The starting design was a nanobody modelled against an H15 domain-containing protein from Popillia japonica, sitting across a largely helical face of the target.

The target sequence: MAPPNKQSLRTAKLALAAITELRDDGQPATTDTISRHIQEEFDVSDKEVAKYLSKALEKGVAFGAIKQMNGRYYLGSVVDGIREHRRRRHSKKGRRRRRRRRSRH

The starting nanobody: QVQLVESGGGLVQPGGSLRLSCAASGFSFDFLPFGWYRQAPGKQRELVARFIDEDATKYADSVKGRFTISGDNAKNTVYLQMNSLKPEDTAVYYCNALLARSPDRDVDYEYWGQGTQVTVSS

Predicted structure:
């Protein structure tokens, strides 16, 4: 068993942050969009992401910190879990993201 | 049990500086991503800075070059150094941690402090 290292732990934290920030931007969190977000927003090399991201997501799912459904990732509890299939007072957040295409420059 | 407590807000003149602190208890912040968010009256809460570690941080465009996020593992505390403050920086600032485990938290893996007010006015 390989010892944990700084890059592995960093990639796990980056994945959680990316899932949250993509959600806030109204964008799906897939392995590809998470990878791109990490590289662009945090200036992390594609080699580091390629080496650690898949395992970080797998562990997050196994521990319940991340849920996976149809190739998309979510925090293990997305606004009390009920947000996955019911209660909707959040049309407000989804709507404004269409204007979000305004960019992140 | 996880708690985040912000401090360091206050009233400051334009061009001034403040340092916000977020003390964490119930877990080591070294294992969690932290963020500072802010919410001005009538506006949506926005991410100001994200801290992963010393080598991985990001900032909102409106604060780049003026704000610096940092961490102190020994004190289990995250800081936001705010320089060259402007009236548009006036807001309640919130500390946020991701994936903190707490038996008392319903089902969310996001933790928020109570907020600290920053007011930039002459």

Structures and binding outcomes alike were computed, and nothing here was measured. Residues are numbered sequentially along each chain, without an antibody scheme, and every mutation was in the nanobody.

At the outset, CDR1 lay against the target's L9, K13 and L16. CDR2 set I52 against the target's L14 and F42, amid salt bridges to K6, R10, E21 and E41. CDR3 reached the target's L16, A17, T20, R23, L75 and G76. This design was the first baseline, meaning the best so far, on which each variant was built and against which it was judged.

We begin with I52L. The isoleucine packed against the target's R10, K13, L14 and F42 and made a backbone hydrogen bond to K13. The variant was predicted to bind far more weakly, and no reliable pose emerged. Leucine is equally hydrophobic but branches one carbon further out, so this site may depend on exact shape.

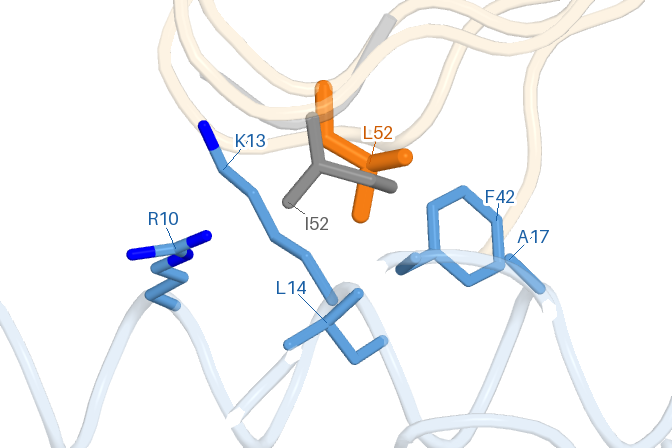
I52L is shown near the target's R10, K13, L14 and F42, with the old side chain gray, the new one orange and target residues blue. These views use one predicted model apiece and draw its polar contacts as dashes; the text goes by what most predictions agree on, which may be fewer bonds.

Next door, D53H replaced an aspartate that rested against the target's R10 and formed a salt bridge with it. The result was a large predicted loss. With no dependable pose to inspect, we can only infer that a bulkier, mostly uncharged ring was a poor partner for the arginine.

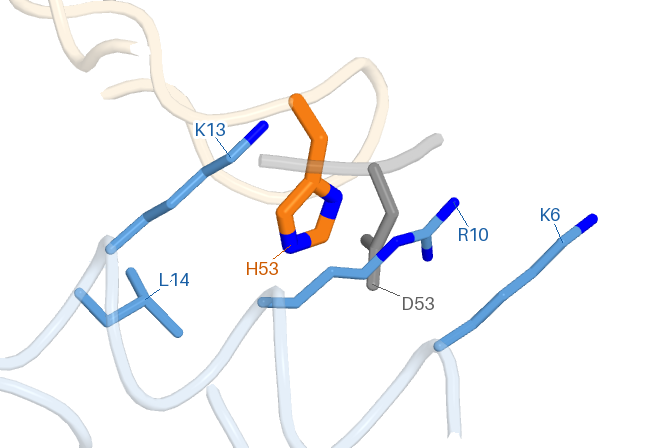
D53H is shown with the target's K6, R10, K13 and L14.

Another variant paired I52L with D53E, altering both the packing around the target's L14 and the salt bridge to R10. It was predicted to bind far worse, again without a trustworthy pose. Glutamate kept the charge, but I52L alone had been enough for such a loss, so we learn little about D53E.

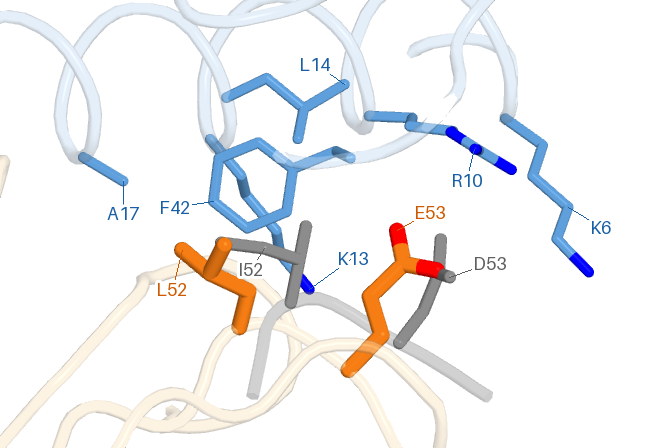
I52L and D53E are shown with the target's K6, R10, K13, L14 and F42.

In CDR1, D30S changed a residue that made a backbone hydrogen bond to the target's K13. This was predicted to be neutral. The pose shifted, but serine kept the bond, which suggests that the acidic side chain mattered little. The baseline stayed as it was.

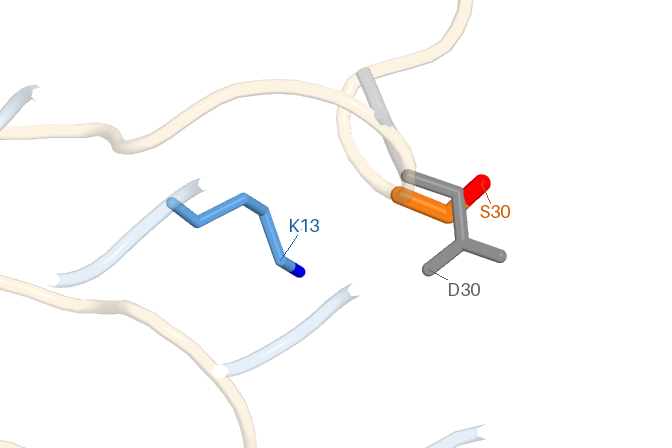
D30S is shown beside the target's K13.

F31D and K58R came together. The phenylalanine had packed on the target's L9, while the lysine bridged to E21 and E41 and lay against E41 and F42. The pair was predicted to bind more tightly, and both mutations entered the baseline.

In a shifted pose, D31 only grazed the target's L9 and K13, while R58 kept the lysine's contacts and also packed on E21. The nanobody's Y37 gained a hydrogen bond to the target's D24 and its S102 met F63, though its P33 left L16. Arginine's broad charged tip may suit the neighbouring glutamates, but neither mutation was tested alone, so the credit cannot be assigned.

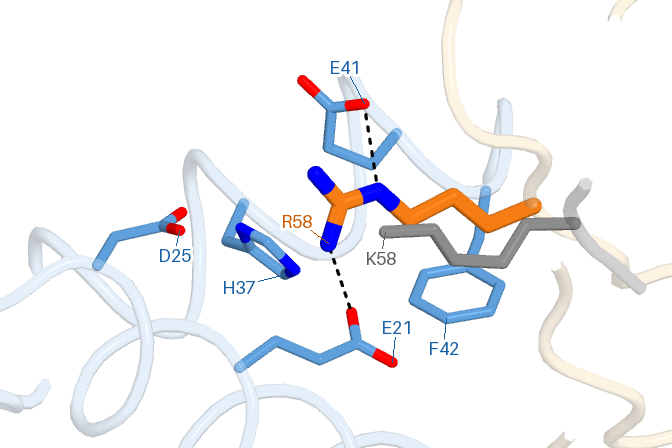
K58R is shown with the target's E21, H37, E41 and F42.

In CDR3, R101F replaced an arginine that just brushed the target's F63. Predicted binding was about the same, and the mutation was not kept. The new ring did pack on F63, and the nanobody's P33 regained the target's L16, but S102 lost its own contact with F63 as the pose moved. These changes may have cancelled out.

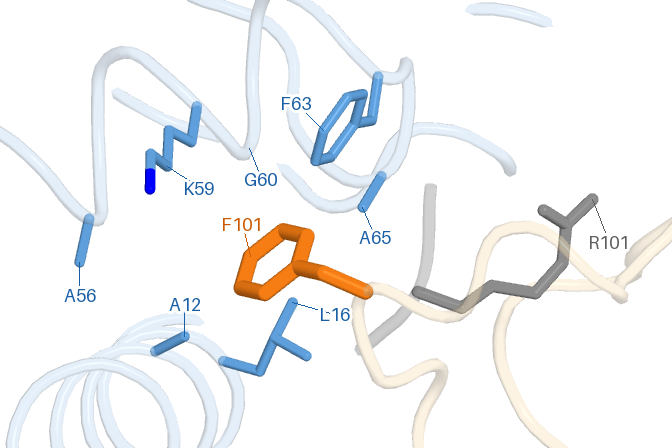
R101F is shown with the target's A12, L16, F63 and A65.

P33A altered a CDR1 proline that packed on the target's K13. It gave a predicted gain and joined F31D and K58R in the baseline. Alanine still touched K13, and the new contacts appeared elsewhere: the nanobody's L32 made a backbone hydrogen bond to K13, its L99 packed on F63 and its A100 on A12. A small residue without proline's backbone constraint plausibly let the loops settle against the target.

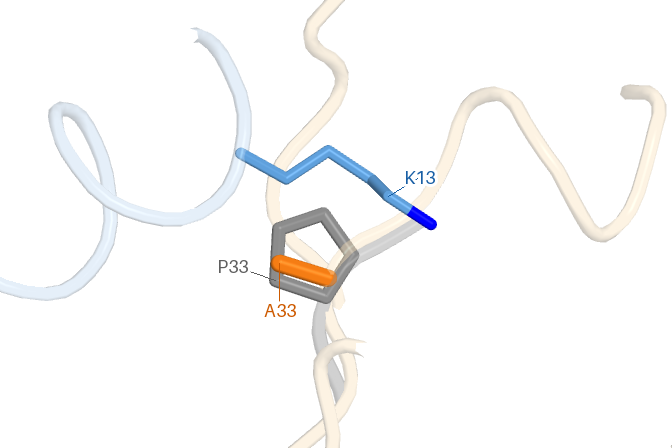
P33A is shown beside the target's K13.

A33Q then put a longer, polar side chain where alanine met the target's K13. This variant was predicted to bind worse, so alanine stayed. Glutamine also packed on K13, and contacts were added at the target's E21 and F63. However, the nanobody's I52 lost its backbone hydrogen bond to K13, its L98 left A17 and its A100 left A12. The extra bulk probably disturbed the fit along that helix.

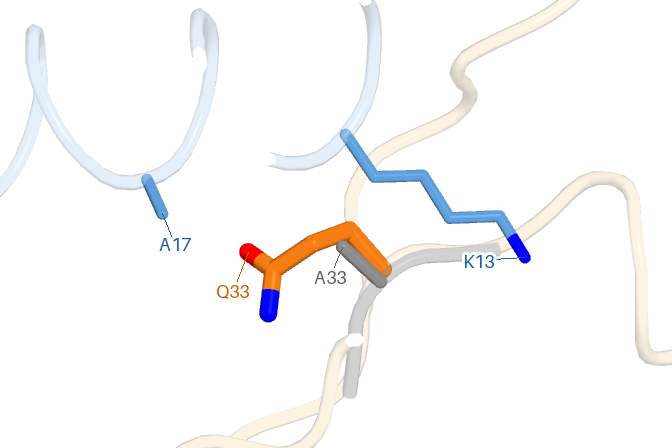
A33Q is shown with the target's K13 and A17, with the old binder laid onto the new pose.

L32E was combined with I52L. Both original residues made backbone hydrogen bonds to the target's K13, and the isoleucine also packed on K13, L14 and F42. The combination was predicted to be strongly deleterious, and no convincing pose was found. The earlier result for I52L could account for this, leaving the effect of L32E unknown.

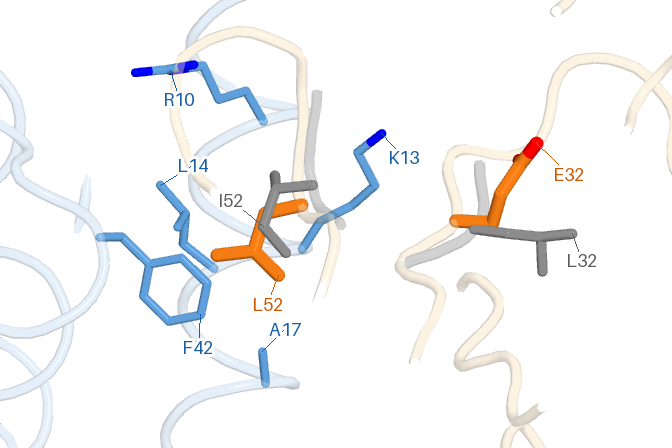
L32E and I52L are shown near the target's K13, L14 and F42, with the variant laid onto the earlier design's pose.

L99Y and D106R both lay in CDR3, where the leucine packed on the target's F63 and the aspartate had no consistent partner. Together they were predicted to be neutral and were left behind. Y99 only skimmed the target's L16, and R106 found no steady contact either. The nanobody's L32 lost its bond to K13 and its Y109 left G76, so these contacts seem to have been dispensable.

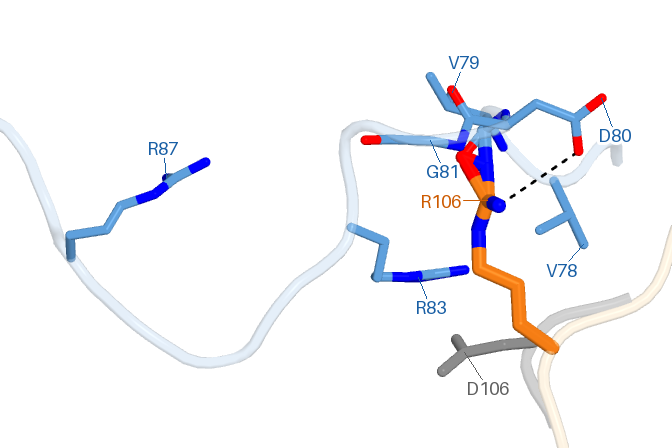
D106R is shown with the target's V78, D80, R83 and R87.

L32Q and R101L replaced a leucine bonded through the backbone to the target's K13 and an arginine that now packed on L9. There was no clear predicted gain or loss. Q32 kept the bond, as a backbone interaction allows, while L101 made only glancing contact with the target's L9 and F63. The nanobody's L99 and Y109 came away from F63 and G76, respectively. Neither mutated position appeared demanding.

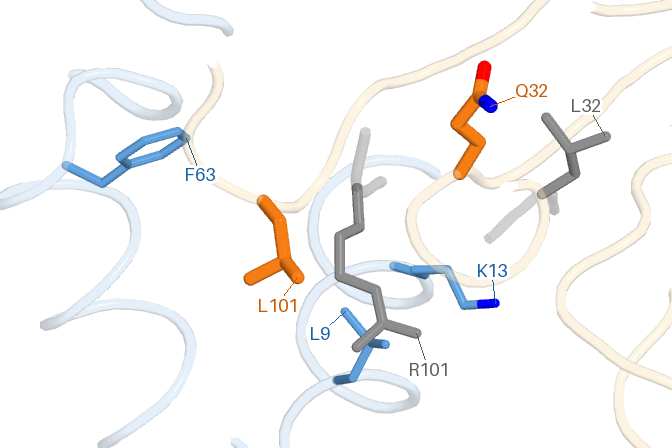
L32Q and R101L are shown with the target's L9, K13 and F63.

L99Y returned alongside Y109K. L99 had packed on the target's F63, while Y109 hydrogen-bonded to the F63 backbone and lay across F63, G64, A65, G76 and S77. The variant was predicted to bind about as well as the baseline, which was retained. K109 packed only on the target's A65, and Y99 hardly reached L16. The nanobody's R101 left L9, while its D108 gained a hydrogen bond to the backbone of the target's V78. The contacts do not readily explain why so much lost packing cost so little.

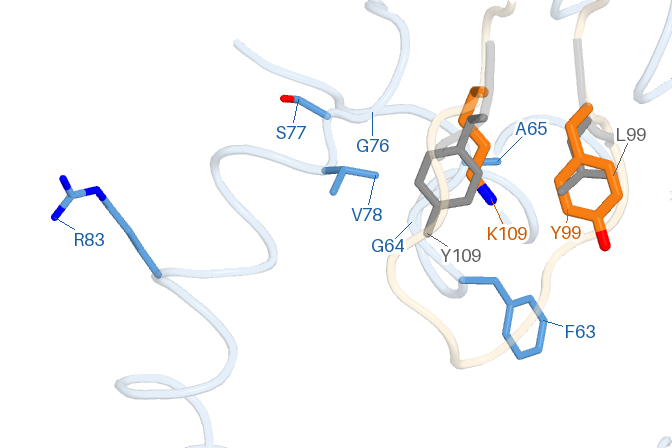
L99Y and Y109K are shown with the target's F63, G64, A65, G76 and S77.

L32I and L99T placed beta-branched residues at the backbone bond to the target's K13 and the contact with F63. Predicted binding was again essentially unchanged. I32 kept the bond and T99 lightly touched the target's L16, while the nanobody's A100 left A12 and K13 and its R101 left L9. This stretch of CDR3 seemed able to loosen at little cost.

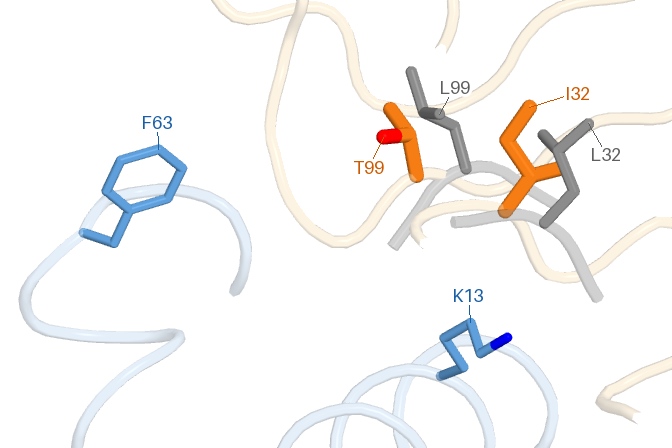
L32I and L99T are shown with the target's K13 and F63.

Back in CDR2, R50Y replaced an arginine that packed on the target's A17 and F42 and formed a salt bridge with E21. It was predicted to bind more weakly. Tyrosine packed on all of these residues but could not supply the salt bridge, and CDR3 lost contacts with the target's F63, L75 and G76. Although R58 gained packing on E21, packing apparently could not substitute for the missing positive charge.

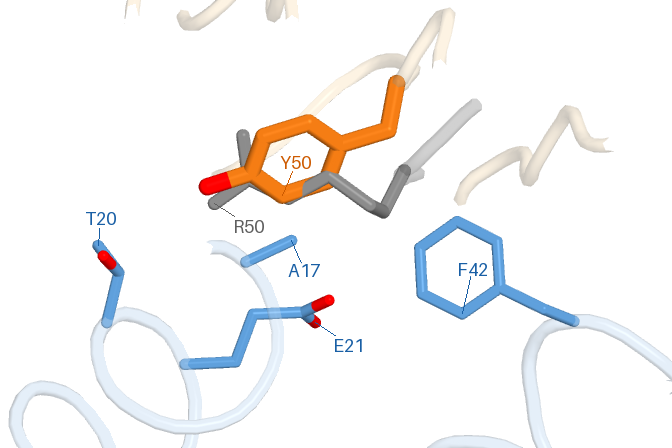
R50Y is shown with the target's A17, T20, E21 and F42.

L32K put a positive charge at a position that bonded through the backbone to the target's K13. It was predicted to be neutral, and leucine stayed. K32 was left with only a faint contact with K13, and CDR3 lost some packing on the target's F63 and G76. That bond again looked optional.

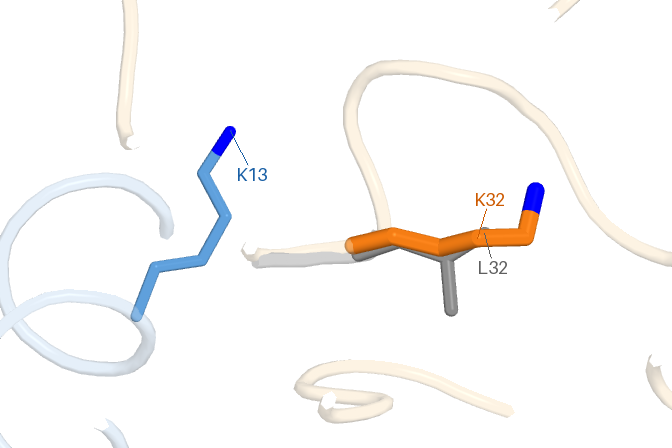
L32K is shown beside the target's K13.

A33E and R50M changed the alanine against the target's K13 and the arginine that bridged to E21 while packing on A17 and F42. The outcome was a large predicted loss. E33 packed on the target's K13 and A17 without forming a salt bridge. M50 touched A17, T20 and E21, giving up both the bridge and F42. CDR3 gained a contact with the target's L75 but lost others with A17, F63 and G76. Crowding at position 33 and lost charge at 50 would both fit the earlier variants, though their shares cannot be separated.

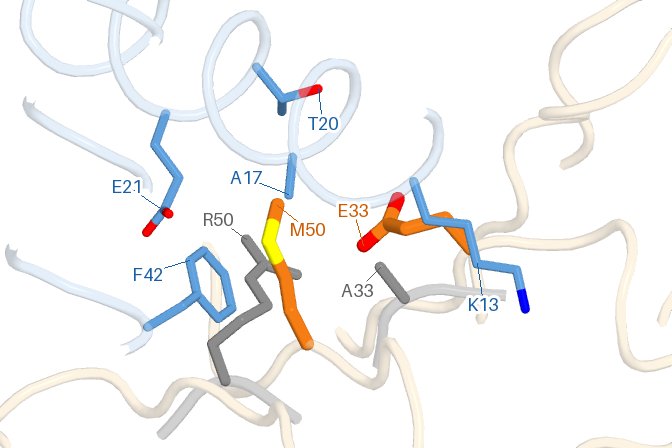
A33E and R50M are shown with the target's K13, A17, T20, E21 and F42.

The best design overall carried F31D, P33A and K58R, and it was predicted to bind far better than the start, with a confidently modelled interface.

Its sequence: QVQLVESGGGLVQPGGSLRLSCAASGFSFDDLAFGWYRQAPGKQRELVARFIDEDATRYADSVKGRFTISGDNAKNTVYLQMNSLKPEDTAVYYCNALLARSPDRDVDYEYWGQGTQVTVSS

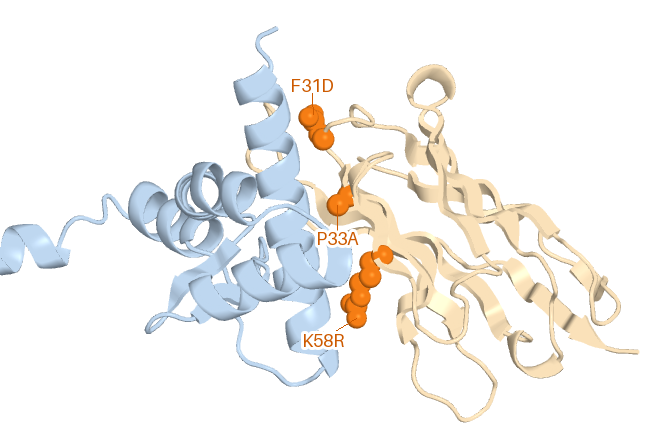
The whole final complex is shown with the target pale blue, the binder pale orange and the side chains that differ from the start as orange spheres.

So what does this target want from a binder? The predictions favor an interface anchored on CDR2: isoleucine at 52 against the target's K13, L14 and F42, aspartate at 53 facing R10, and arginine at 50 paired with E21. Arginine at 58 suits the target's E21 and E41, although its predicted benefit was seen only together with aspartate at 31. In CDR1, they favor a small alanine at 33, against the target's K13.

Nanobody positions 30, 32, 99, 101, 106 and 109 accepted substitutions with little predicted effect, and extra packing on the target's F63 was not enough by itself. What the predictions disfavor is leucine at 52, histidine at 53, a long side chain at 33, and trading the positive charge at 50 for packing alone.